# Mutating a nanobody against a Burkholderiaceae response regulator

The target was a response regulator transcription factor from Burkholderiaceae, possibly a single domain of it, and the binder was a nanobody. Nothing was measured in a laboratory: every structure and every outcome here was computed.

Target sequence: RWDDRRPLLGCGAVDFLVKPFTDHELIDAVNLALSLDAARRVRNDTHDELRQSFELLTRREREVLAYVVSGALNKQIASHLGLSLITIKQHRAAVMRKMNASSLADLVRKSEAIGVQLAT

Starting design: QVQLVESGGGLVQAGGSLRLSCAASGSISNPDVMGWYRQAPGKQRELVAAIKGGDKIKYADSVKGRFTISRDNAKNTVYLQMNSLKPGDTAVYYCNLDIDSYDDTEYYWGQGTQVTVSS

Here is the predicted structure of the unmutated complex.
């Protein structure tokens, strides 16, 4: 419901004269609202892009990602999964590429944005 | 033993089109993810497009609407149709296959094919 206090047009009643919003002020308010909605849509699209990237991960890569975002070292991940250190490094590199992550910190931020479950 | 053979690169004017192909030689069963990455001079290798299982497709934002990835599972071949090429698409394009075996994932890369887009 919009505000009924919009400016009165053509009204002769002095007690009901409220300073009207100019067409410019109304247009500015609408443009701001559209800009805020556009920003929200961009944020939602970014989440969708990250989920699409996550869907490209293989089963092992998702396991490795969960350990990485939990703070595990490569040797610990290797021990937990029963894989060699070189294999863990390969999986980690693939995760970085598929998630388009420039750093470990960037990978963690992207993973948190889509709610990647931590390893236990 | 798997080797990837890329083809279709070259020099093209802006606005033009190229179609990249990547065929896997050797015995391959059930590739999980097939894709294309690119690397411009002085930049990191970036994902261009990937396809998993035939219905999960991801494109880089910079190529959406211009590039199309497809795969032919019978030939273990992945294609990248590149339309409306821009000078910013100039890079070495690498084919990638990920094979998800029972115990692990195997990663294969092509040698790369140069794509050069002149203004």
């Amino acid at each position: 419901r919009w505000d009924d206090r919009r400016p009165l047009l053509g009204c002769g009643a002095v007690d009901f004269l409220v300073k009207p919003f100019t067409d410019h002020e109304l247009i500015d308010a609408v443009n701001l609202a559209l800009s805020l909605d556009a920003a929200r849509r961009v944020r939602n699209d970014t989440h969708d892009e990250l989920r699409q990237s996550f869907e490209l991960l293989t089963r092992r890569e998702r396991e490795v990602l969960a350990y990485v975002v939990s703070g595990a070292l490569n040797k610990q991940i290797a021990s937990h999964l029963g894989l060699s250190l070189i294999t863990i490094k390969q999986h980690r590199a693939a995760v970085m590429r598929k998630m388009n992550a420039s750093s470990l910190a960037d990978l963690v931020r992207k993973s948190e944005a889509i709610g990647v479950q931590l390893a236990t | 033993q798997v080797q990837l053979v890329e083809s279709g690169g070259g020099l093209v004017q802006a606005g033009g089109s190229l179609r990249l192909s990547c065929a896997a030689s050797g015995s391959i069963s059930n590739p999980d993810v097939m894709g294309w990455y690119r690397q411009a001079p002085g930049k990191q290798r970036e994902l261009v497009a990937a396809i998993k299982g035939g219905d999960k497709i991801k494109y880089a934002d910079s190529v959406k609407g211009r590039f199309t990835i497809s795969r032919d599972n019978a030939k273990n071949t992945v294609y990248l149709q590149m339309n409306s090429l821009k000078p910013g698409d100039t890079a070495v394009y690498y084919c990638n296959l990920d094979i998800d075996s029972y115990d692990d994932t195997e990663y294969y890369w092509g040698q790369g094919t140069q794509v050069t887009v002149s203004s």

Numbering is sequential along each chain, with no antibody scheme. Target residues are labelled as such, and all others belong to the nanobody.

The starting design sat across target helices and a short loop. In CDR2, A50, K52 and K58 gathered around target L56. CDR3 ran past target T58 to E61, with Y107 reaching target Q90, H91 and A94, and D98 pairing with target K98. The framework also took part: Y37 and W109 rested against target R97, and K64 joined K58 in forming salt bridges to target E49. This design was the first running best, and each mutant was built on the running best of the time and compared with it.

1. The first mutant was D98T/D104H, both in CDR3. D98 had formed a salt bridge with target K98 while lying near the like charge of target E61, and D104 had hydrogen-bonded to target H91. The predicted effect on binding was a probable impairment. The mutant could not be placed reliably, so its contacts were unknown. Losing either polar interaction might have been responsible.

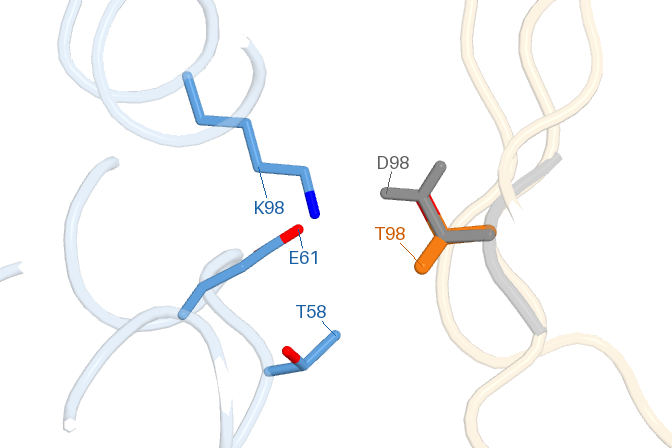
D98T beside target T58, E61 and K98, with the old side chain in gray, the new one in orange and target residues in blue. Only one of the repeated predictions is pictured each time, with dashes for its possible hydrogen bonds; the description keeps to bonds found in a majority of the models.

2. D98T was next made alone, putting a small neutral side chain in place of the acid near target E61 and K98. Following D98T, predicted binding was reduced. No dependable binding geometry emerged, but the result suggested that the attraction to target K98 was worth more than any relief from repulsion by target E61.

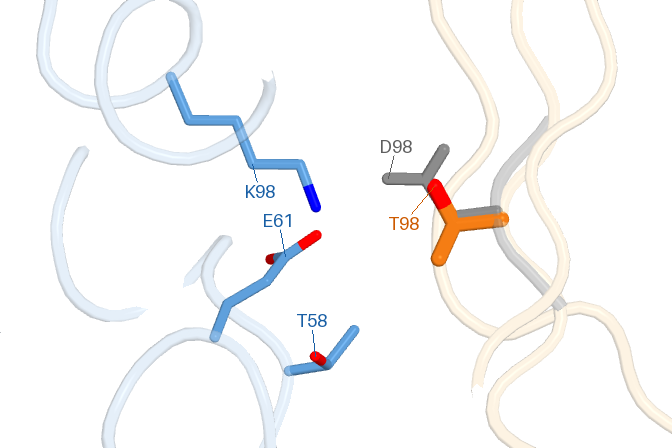
D98T with target T58, E61 and K98.

3. D32P/D98L put proline at a CDR1 position that had only grazed target T58, and leucine in place of the acid paired with target K98. The computed verdict was strongly detrimental. The mutant's position on the target was uncertain. A hydrophobic leucine could have been ill suited to its charged neighbors, or proline could have distorted CDR1.

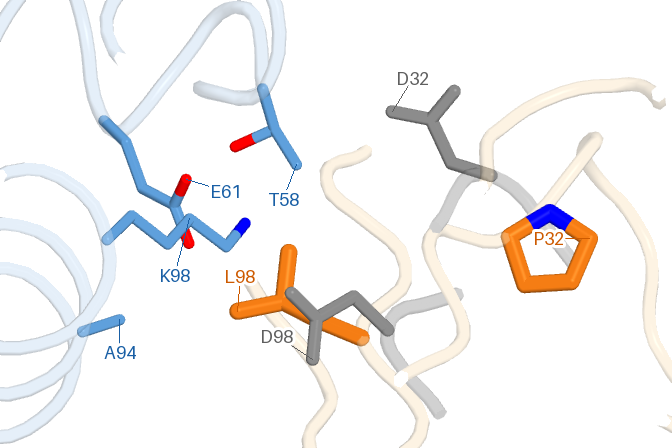
D32P/D98L laid onto the earlier design's pose, with target T58, E61, A94 and K98.

4. K52G/T105N changed two loops. In CDR2, K52 had lain against target L56 and hydrogen-bonded to the backbone of target E55 and L57. In CDR3, T105 had hydrogen-bonded to target T58. The modelled interface was plausibly much less stable afterward, and no new contacts could be trusted. Glycine has no side chain to replace those of lysine's interactions, although its share of the loss could not be separated from that of T105N.

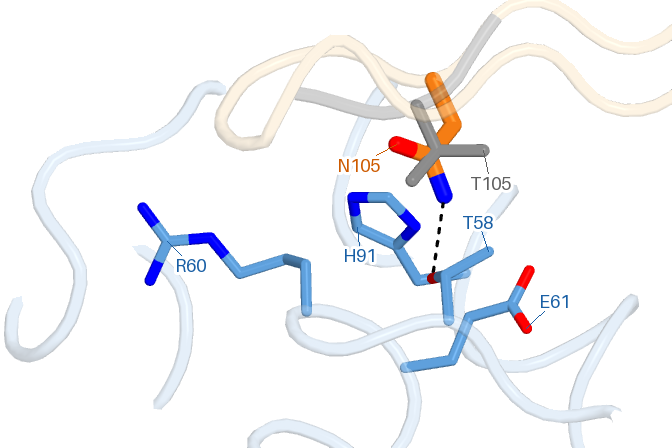
T105N with target T58, R60, E61 and H91.

5. Y107L replaced a CDR3 tyrosine that had nestled against target E61, Q90, H91 and A94 and hydrogen-bonded to target E61 and H91. The prediction was a probable impairment, and a large one, with no well-defined complex. Leucine is hydrophobic but has neither a flat ring nor a hydroxyl, and this partly polar patch probably needed one or both.

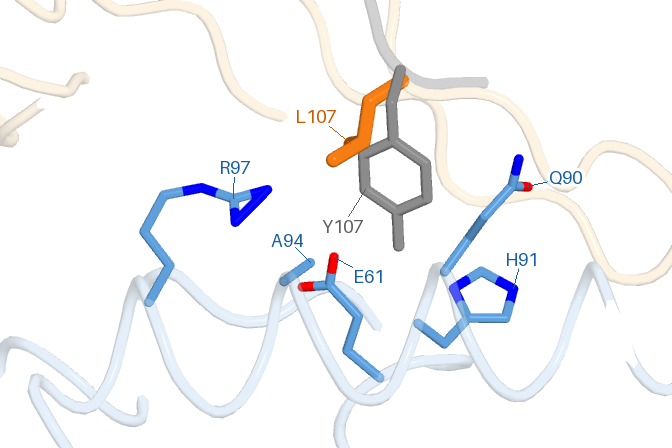
Y107L with target E61, Q90, H91, A94 and R97.

6. D98E/Y107V lengthened the acid facing target K98 and put valine in place of the tyrosine bonded to target E61 and H91. Following these mutations, predicted binding was sharply reduced, and the nanobody's placement was unreliable. Given Y107L, losing the tyrosine could have been enough, so the mutant said little about whether glutamate was tolerated at position 98.

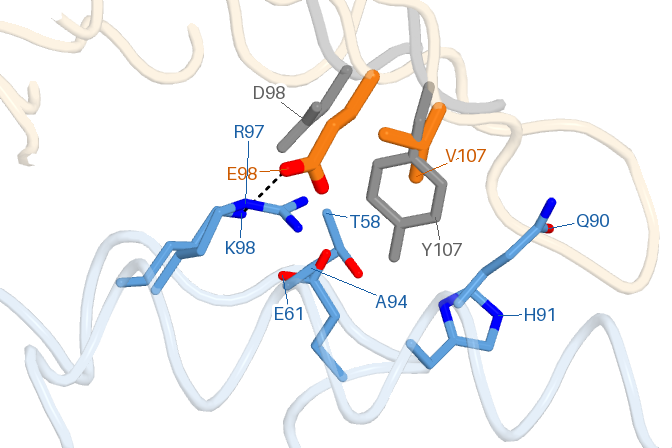
D98E/Y107V with target residues including E61, H91, A94 and K98.

7. A50K introduced a long, positive side chain where a CDR2 alanine had rested against target L56. The computed verdict was highly detrimental. No trustworthy arrangement was found. The likely explanation was that the alanine methyl fitted closely against the leucine, leaving little room for lysine and a poor environment for its charge.

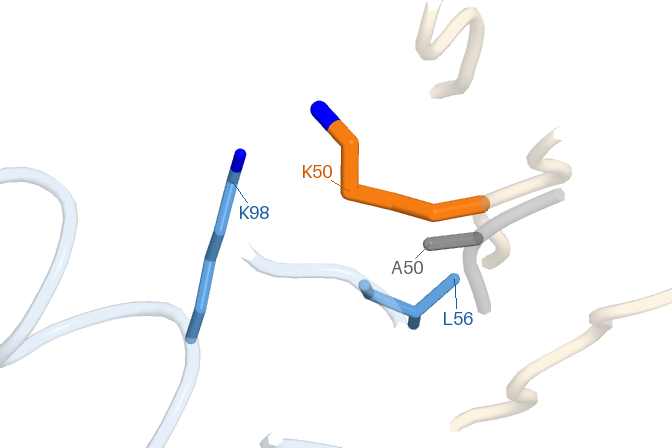
A50K with target L56 and K98.

8. K52R exchanged one positive side chain for another. The lysine had touched target L56 and bonded to the backbone of target E55 and L57, near the like charge of target R62. The modelled interface was plausibly about as stable as before, and the mutation was not kept. Arginine lay against target L56 and L57 and retained the backbone bond to the latter, but lost the one to target E55. The added packing may have offset that loss.

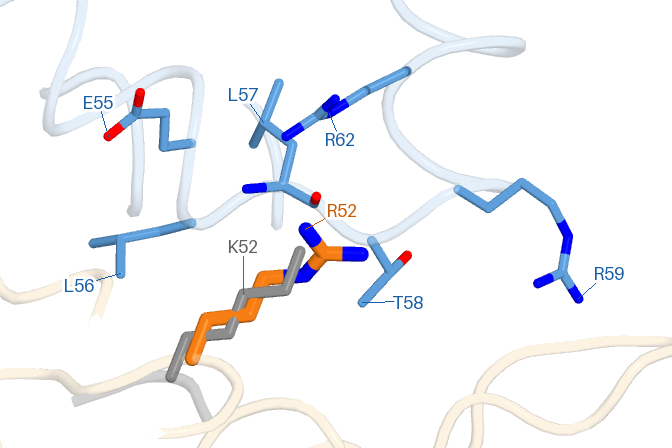
K52R with target E55, L56, L57, T58, R59 and R62.

9. A50Q put a neutral, polar glutamine in place of the alanine beside target L56. A large impairment of binding was the probable effect in the prediction. The new contacts could not be established. Because glutamine fared like lysine without carrying a charge, size or polarity seemed a better explanation than charge alone.

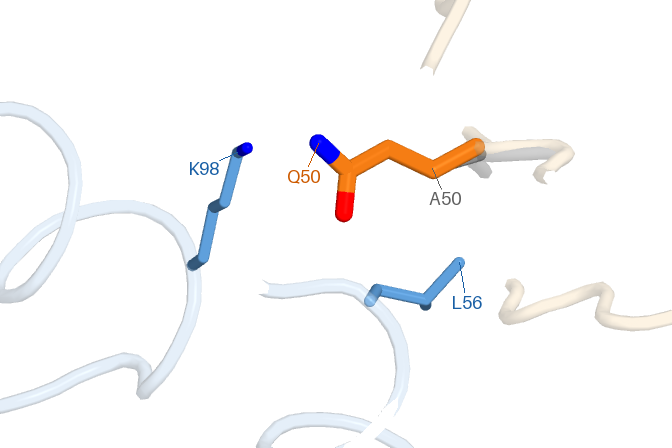
A50Q with target L56 and K98.

10. D103Q/Y107P altered two CDR3 residues. D103 had made a backbone hydrogen bond to target R60, and Y107 had covered the patch around target H91. Following this pair, predicted binding was reduced, and the complex was poorly defined. Proline removed the ring and hydroxyl and may have bent the loop. The contacts did not explain why the loss was smaller than with Y107L.

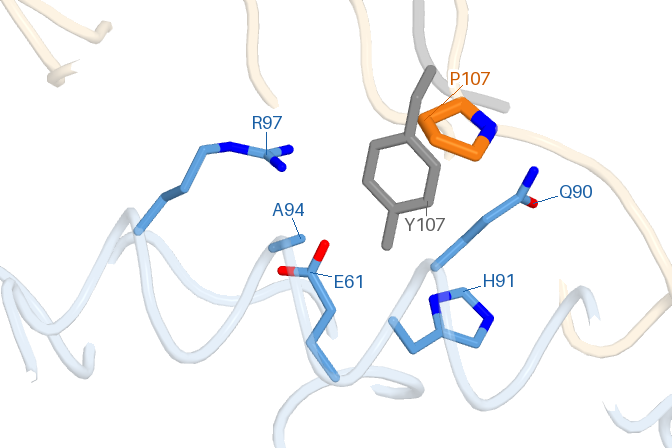
Y107P with target E61, Q90, H91, A94 and R97.

11. D98F placed an aromatic ring where aspartate had formed the salt bridge to target K98. The computed verdict was severely detrimental, with no reliable placement. Phenylalanine, like threonine, gave up the negative charge. Its greater cost may have come from forcing nonpolar bulk between charged residues.

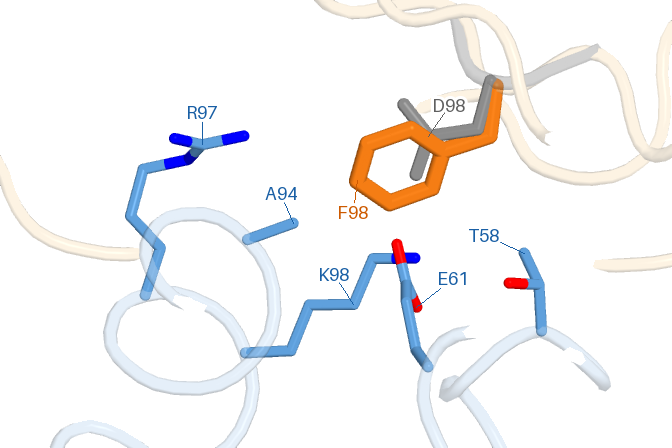
D98F laid onto the earlier design's pose, with target T58, E61, A94, R97 and K98.

12. T105D put an acid in place of the CDR3 threonine that had hydrogen-bonded to target T58. The modelled interface was plausibly more stable, and this mutant became the running best. D105 touched and hydrogen-bonded to both target T58 and H91, despite the nearby negative charge of target E61. Elsewhere, V33 met target L56, while target R97 gained a hydrogen bond from Y37 and a salt bridge from D98. D104 and Y107 lost their bonds to target H91, and D103 lost its backbone bond to target R60. A carboxylate can accept hydrogen bonds on both oxygens, and linking two parts of the target may have seated the whole nanobody better.

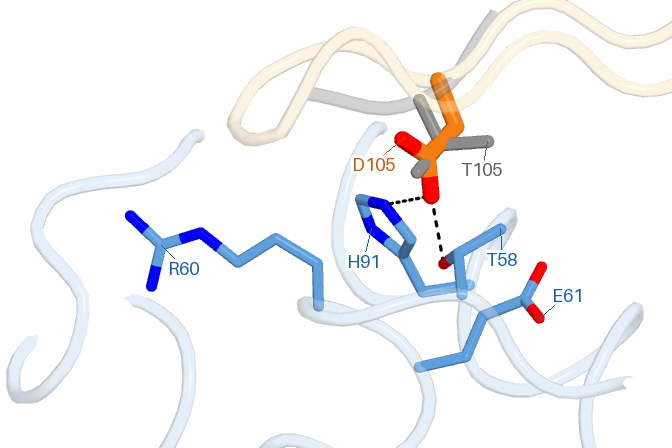
T105D with target T58, R60, E61 and H91.

13. K52R was tried again, now alongside T105D. The lysine had still touched target L56 and bonded to the backbone of target E55 and L57. The prediction this time was a probable impairment. Arginine made the same contacts and also lay near target R62, so the contacts did not explain the loss. A mutation that had been neutral in one design was costly in a close relative.

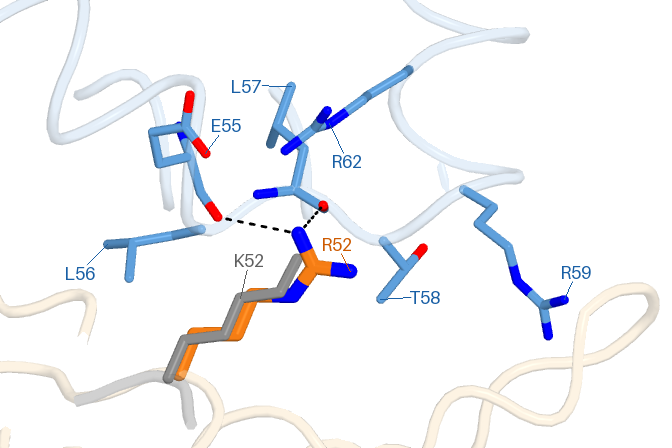
K52R with target E55, L56, L57, T58, R59 and R62.

14. A50W substituted the largest side chain for the alanine against target L56. Following A50W, predicted binding was greatly reduced, and the mutant had no dependable fit. With charged, polar and aromatic replacements all faring badly, lack of space was the simplest inference.

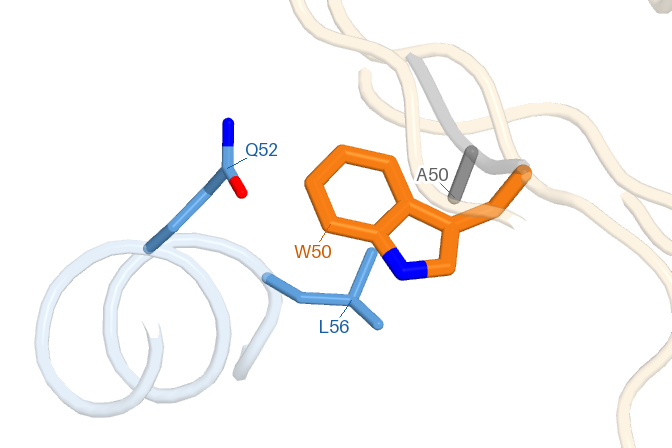
A50W with target Q52 and L56.

15. K52R/Y102D combined the swap beside target L56 with an acid in place of a CDR3 tyrosine that, in the running best, had lain against target R59 and R60. The computed verdict was strongly detrimental. R52 kept the lysine's contacts, while D102 made a backbone hydrogen bond to target R60 without the ring's packing. S101 gained a backbone bond to target R59, D104 met target T87, and Y107 bonded to target H91 again. However, D98 lost its salt bridge to target R97, and D103 lost both its salt bridge to target R60 and its contact with target L83. The drop exceeded that of K52R alone, suggesting that a complementary charge was a poor substitute for a ring lying along the arginines.

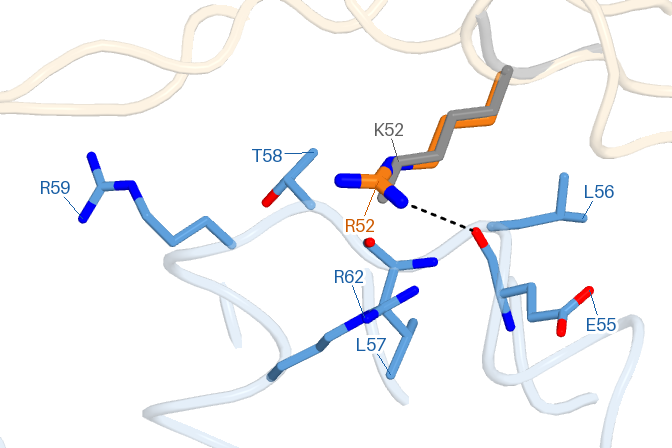
K52R with target E55 to R59 and R62, the old binder laid onto the new pose.

16. Y102W enlarged the aromatic residue that had rested on target R59 and R60. The modelled interface was plausibly far less stable, and the tryptophan's contacts could not be determined. Aromatic character alone seemed insufficient, so the site may have depended on tyrosine's size or its hydroxyl.

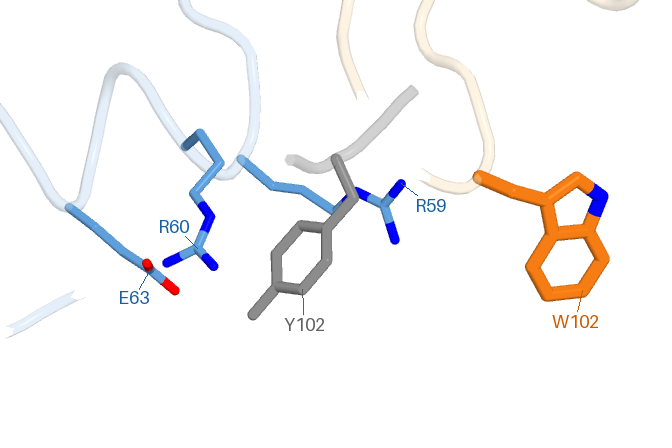
Y102W laid onto the earlier design's pose, with target R59, R60 and E63.

17. D32A/S101G trimmed two side chains. D32 in CDR1 had only brushed target T58, and S101 in CDR3 had made no consistent contact. The prediction was a probable improvement, and a large one, so both mutations joined T105D in the running best. A32 had no lasting contact, and G101 just grazed target R59. Y107 regained its hydrogen bond and packing with target H91, and D98 settled against target K98. K52 lost its contact with target L56 and its bond to target L57, and D103 left target L83. Direct contacts at the mutated positions did not explain the gain. Glycine may have eased the CDR3 turn, or removing an acid may have reduced repulsion near that acidic loop, but neither mutation was tested alone.

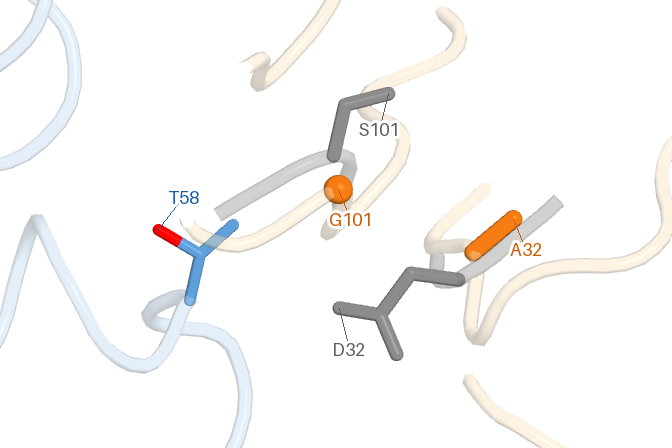
D32A/S101G with target T58.

18. I57P/G101H changed a CDR2 isoleucine that had skimmed target Q52, along with the new glycine near target R59. Following these mutations, predicted binding was reduced, and neither was kept. Both new residues made the same marginal contacts as before, and K58 gained a hydrogen bond to target S53, so the contacts did not account for the loss. Adding proline and removing glycine both restrict a backbone, and either could have strained its loop.

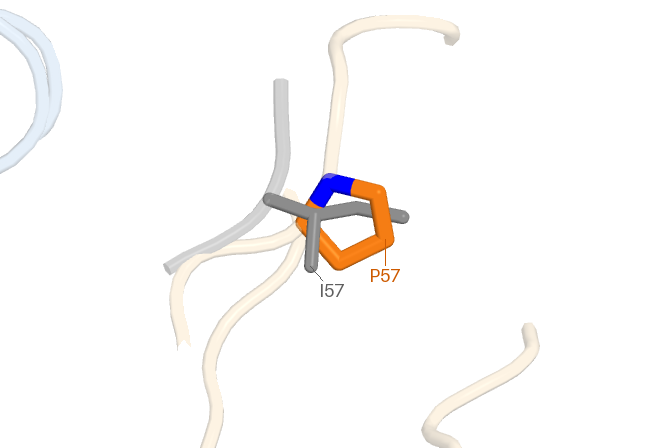
I57P, with no target residue close enough to be drawn.

19. V33Y/Y107P enlarged the CDR1 valine that had touched target L56 and replaced the tyrosine bonded to target E61 and H91. The computed verdict was highly detrimental, and no reliable complex emerged. This agreed with every other mutant lacking Y107. Crowding by Y33 might have contributed but was not isolated.

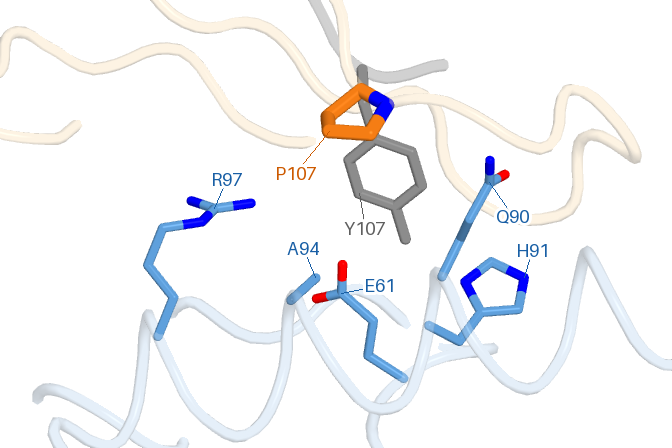
Y107P with target E61, Q90, H91, A94 and R97.

The best design overall was D32A/S101G/T105D. It was predicted to bind far better than the starting design, and its interface was modelled with confidence.

Final design: QVQLVESGGGLVQAGGSLRLSCAASGSISNPAVMGWYRQAPGKQRELVAAIKGGDKIKYADSVKGRFTISRDNAKNTVYLQMNSLKPGDTAVYYCNLDIDGYDDDEYYWGQGTQVTVSS

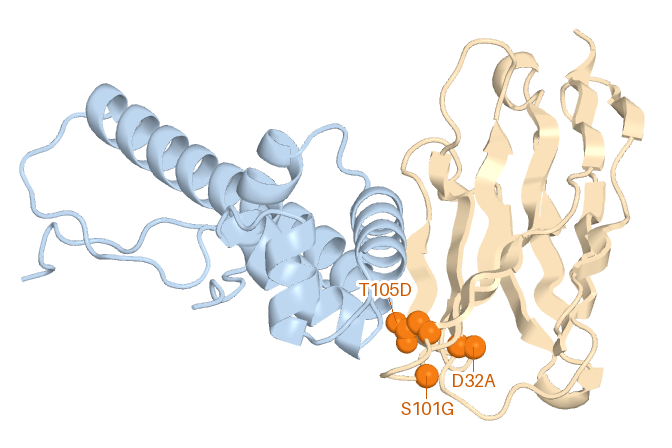
The whole final complex, with the target in pale blue, the binder in pale orange and the side chains that differ from the start as orange spheres.

Against this target, the predictions favored an acidic CDR3 with two well-placed tyrosines. Y107 covered target E61, Q90, H91 and A94, and Y102 lay along target R59 and R60. In the final design, D98 formed salt bridges with target R97 and K98, D100 with target R59, and D103 with target R60. Aspartate was also preferred to threonine at position 105, against target T58 and H91. Nearness to target E61 was not sufficient reason to avoid an acid at position 98 or 105.

Around target L56, the predictions favored a small alanine at position 50, accompanied by V33 and K58, and lysine over arginine at position 52 once T105D was present. Framework Y37 and W109 held target R97, and K64 paired with target E49, although these positions were never varied. Alanine at 32 and glycine at 101 were favored as a pair despite scarcely meeting the target. The changes to avoid, by these predictions, were added bulk at position 50, an uncharged residue at 98, and replacement of either Y102 or Y107.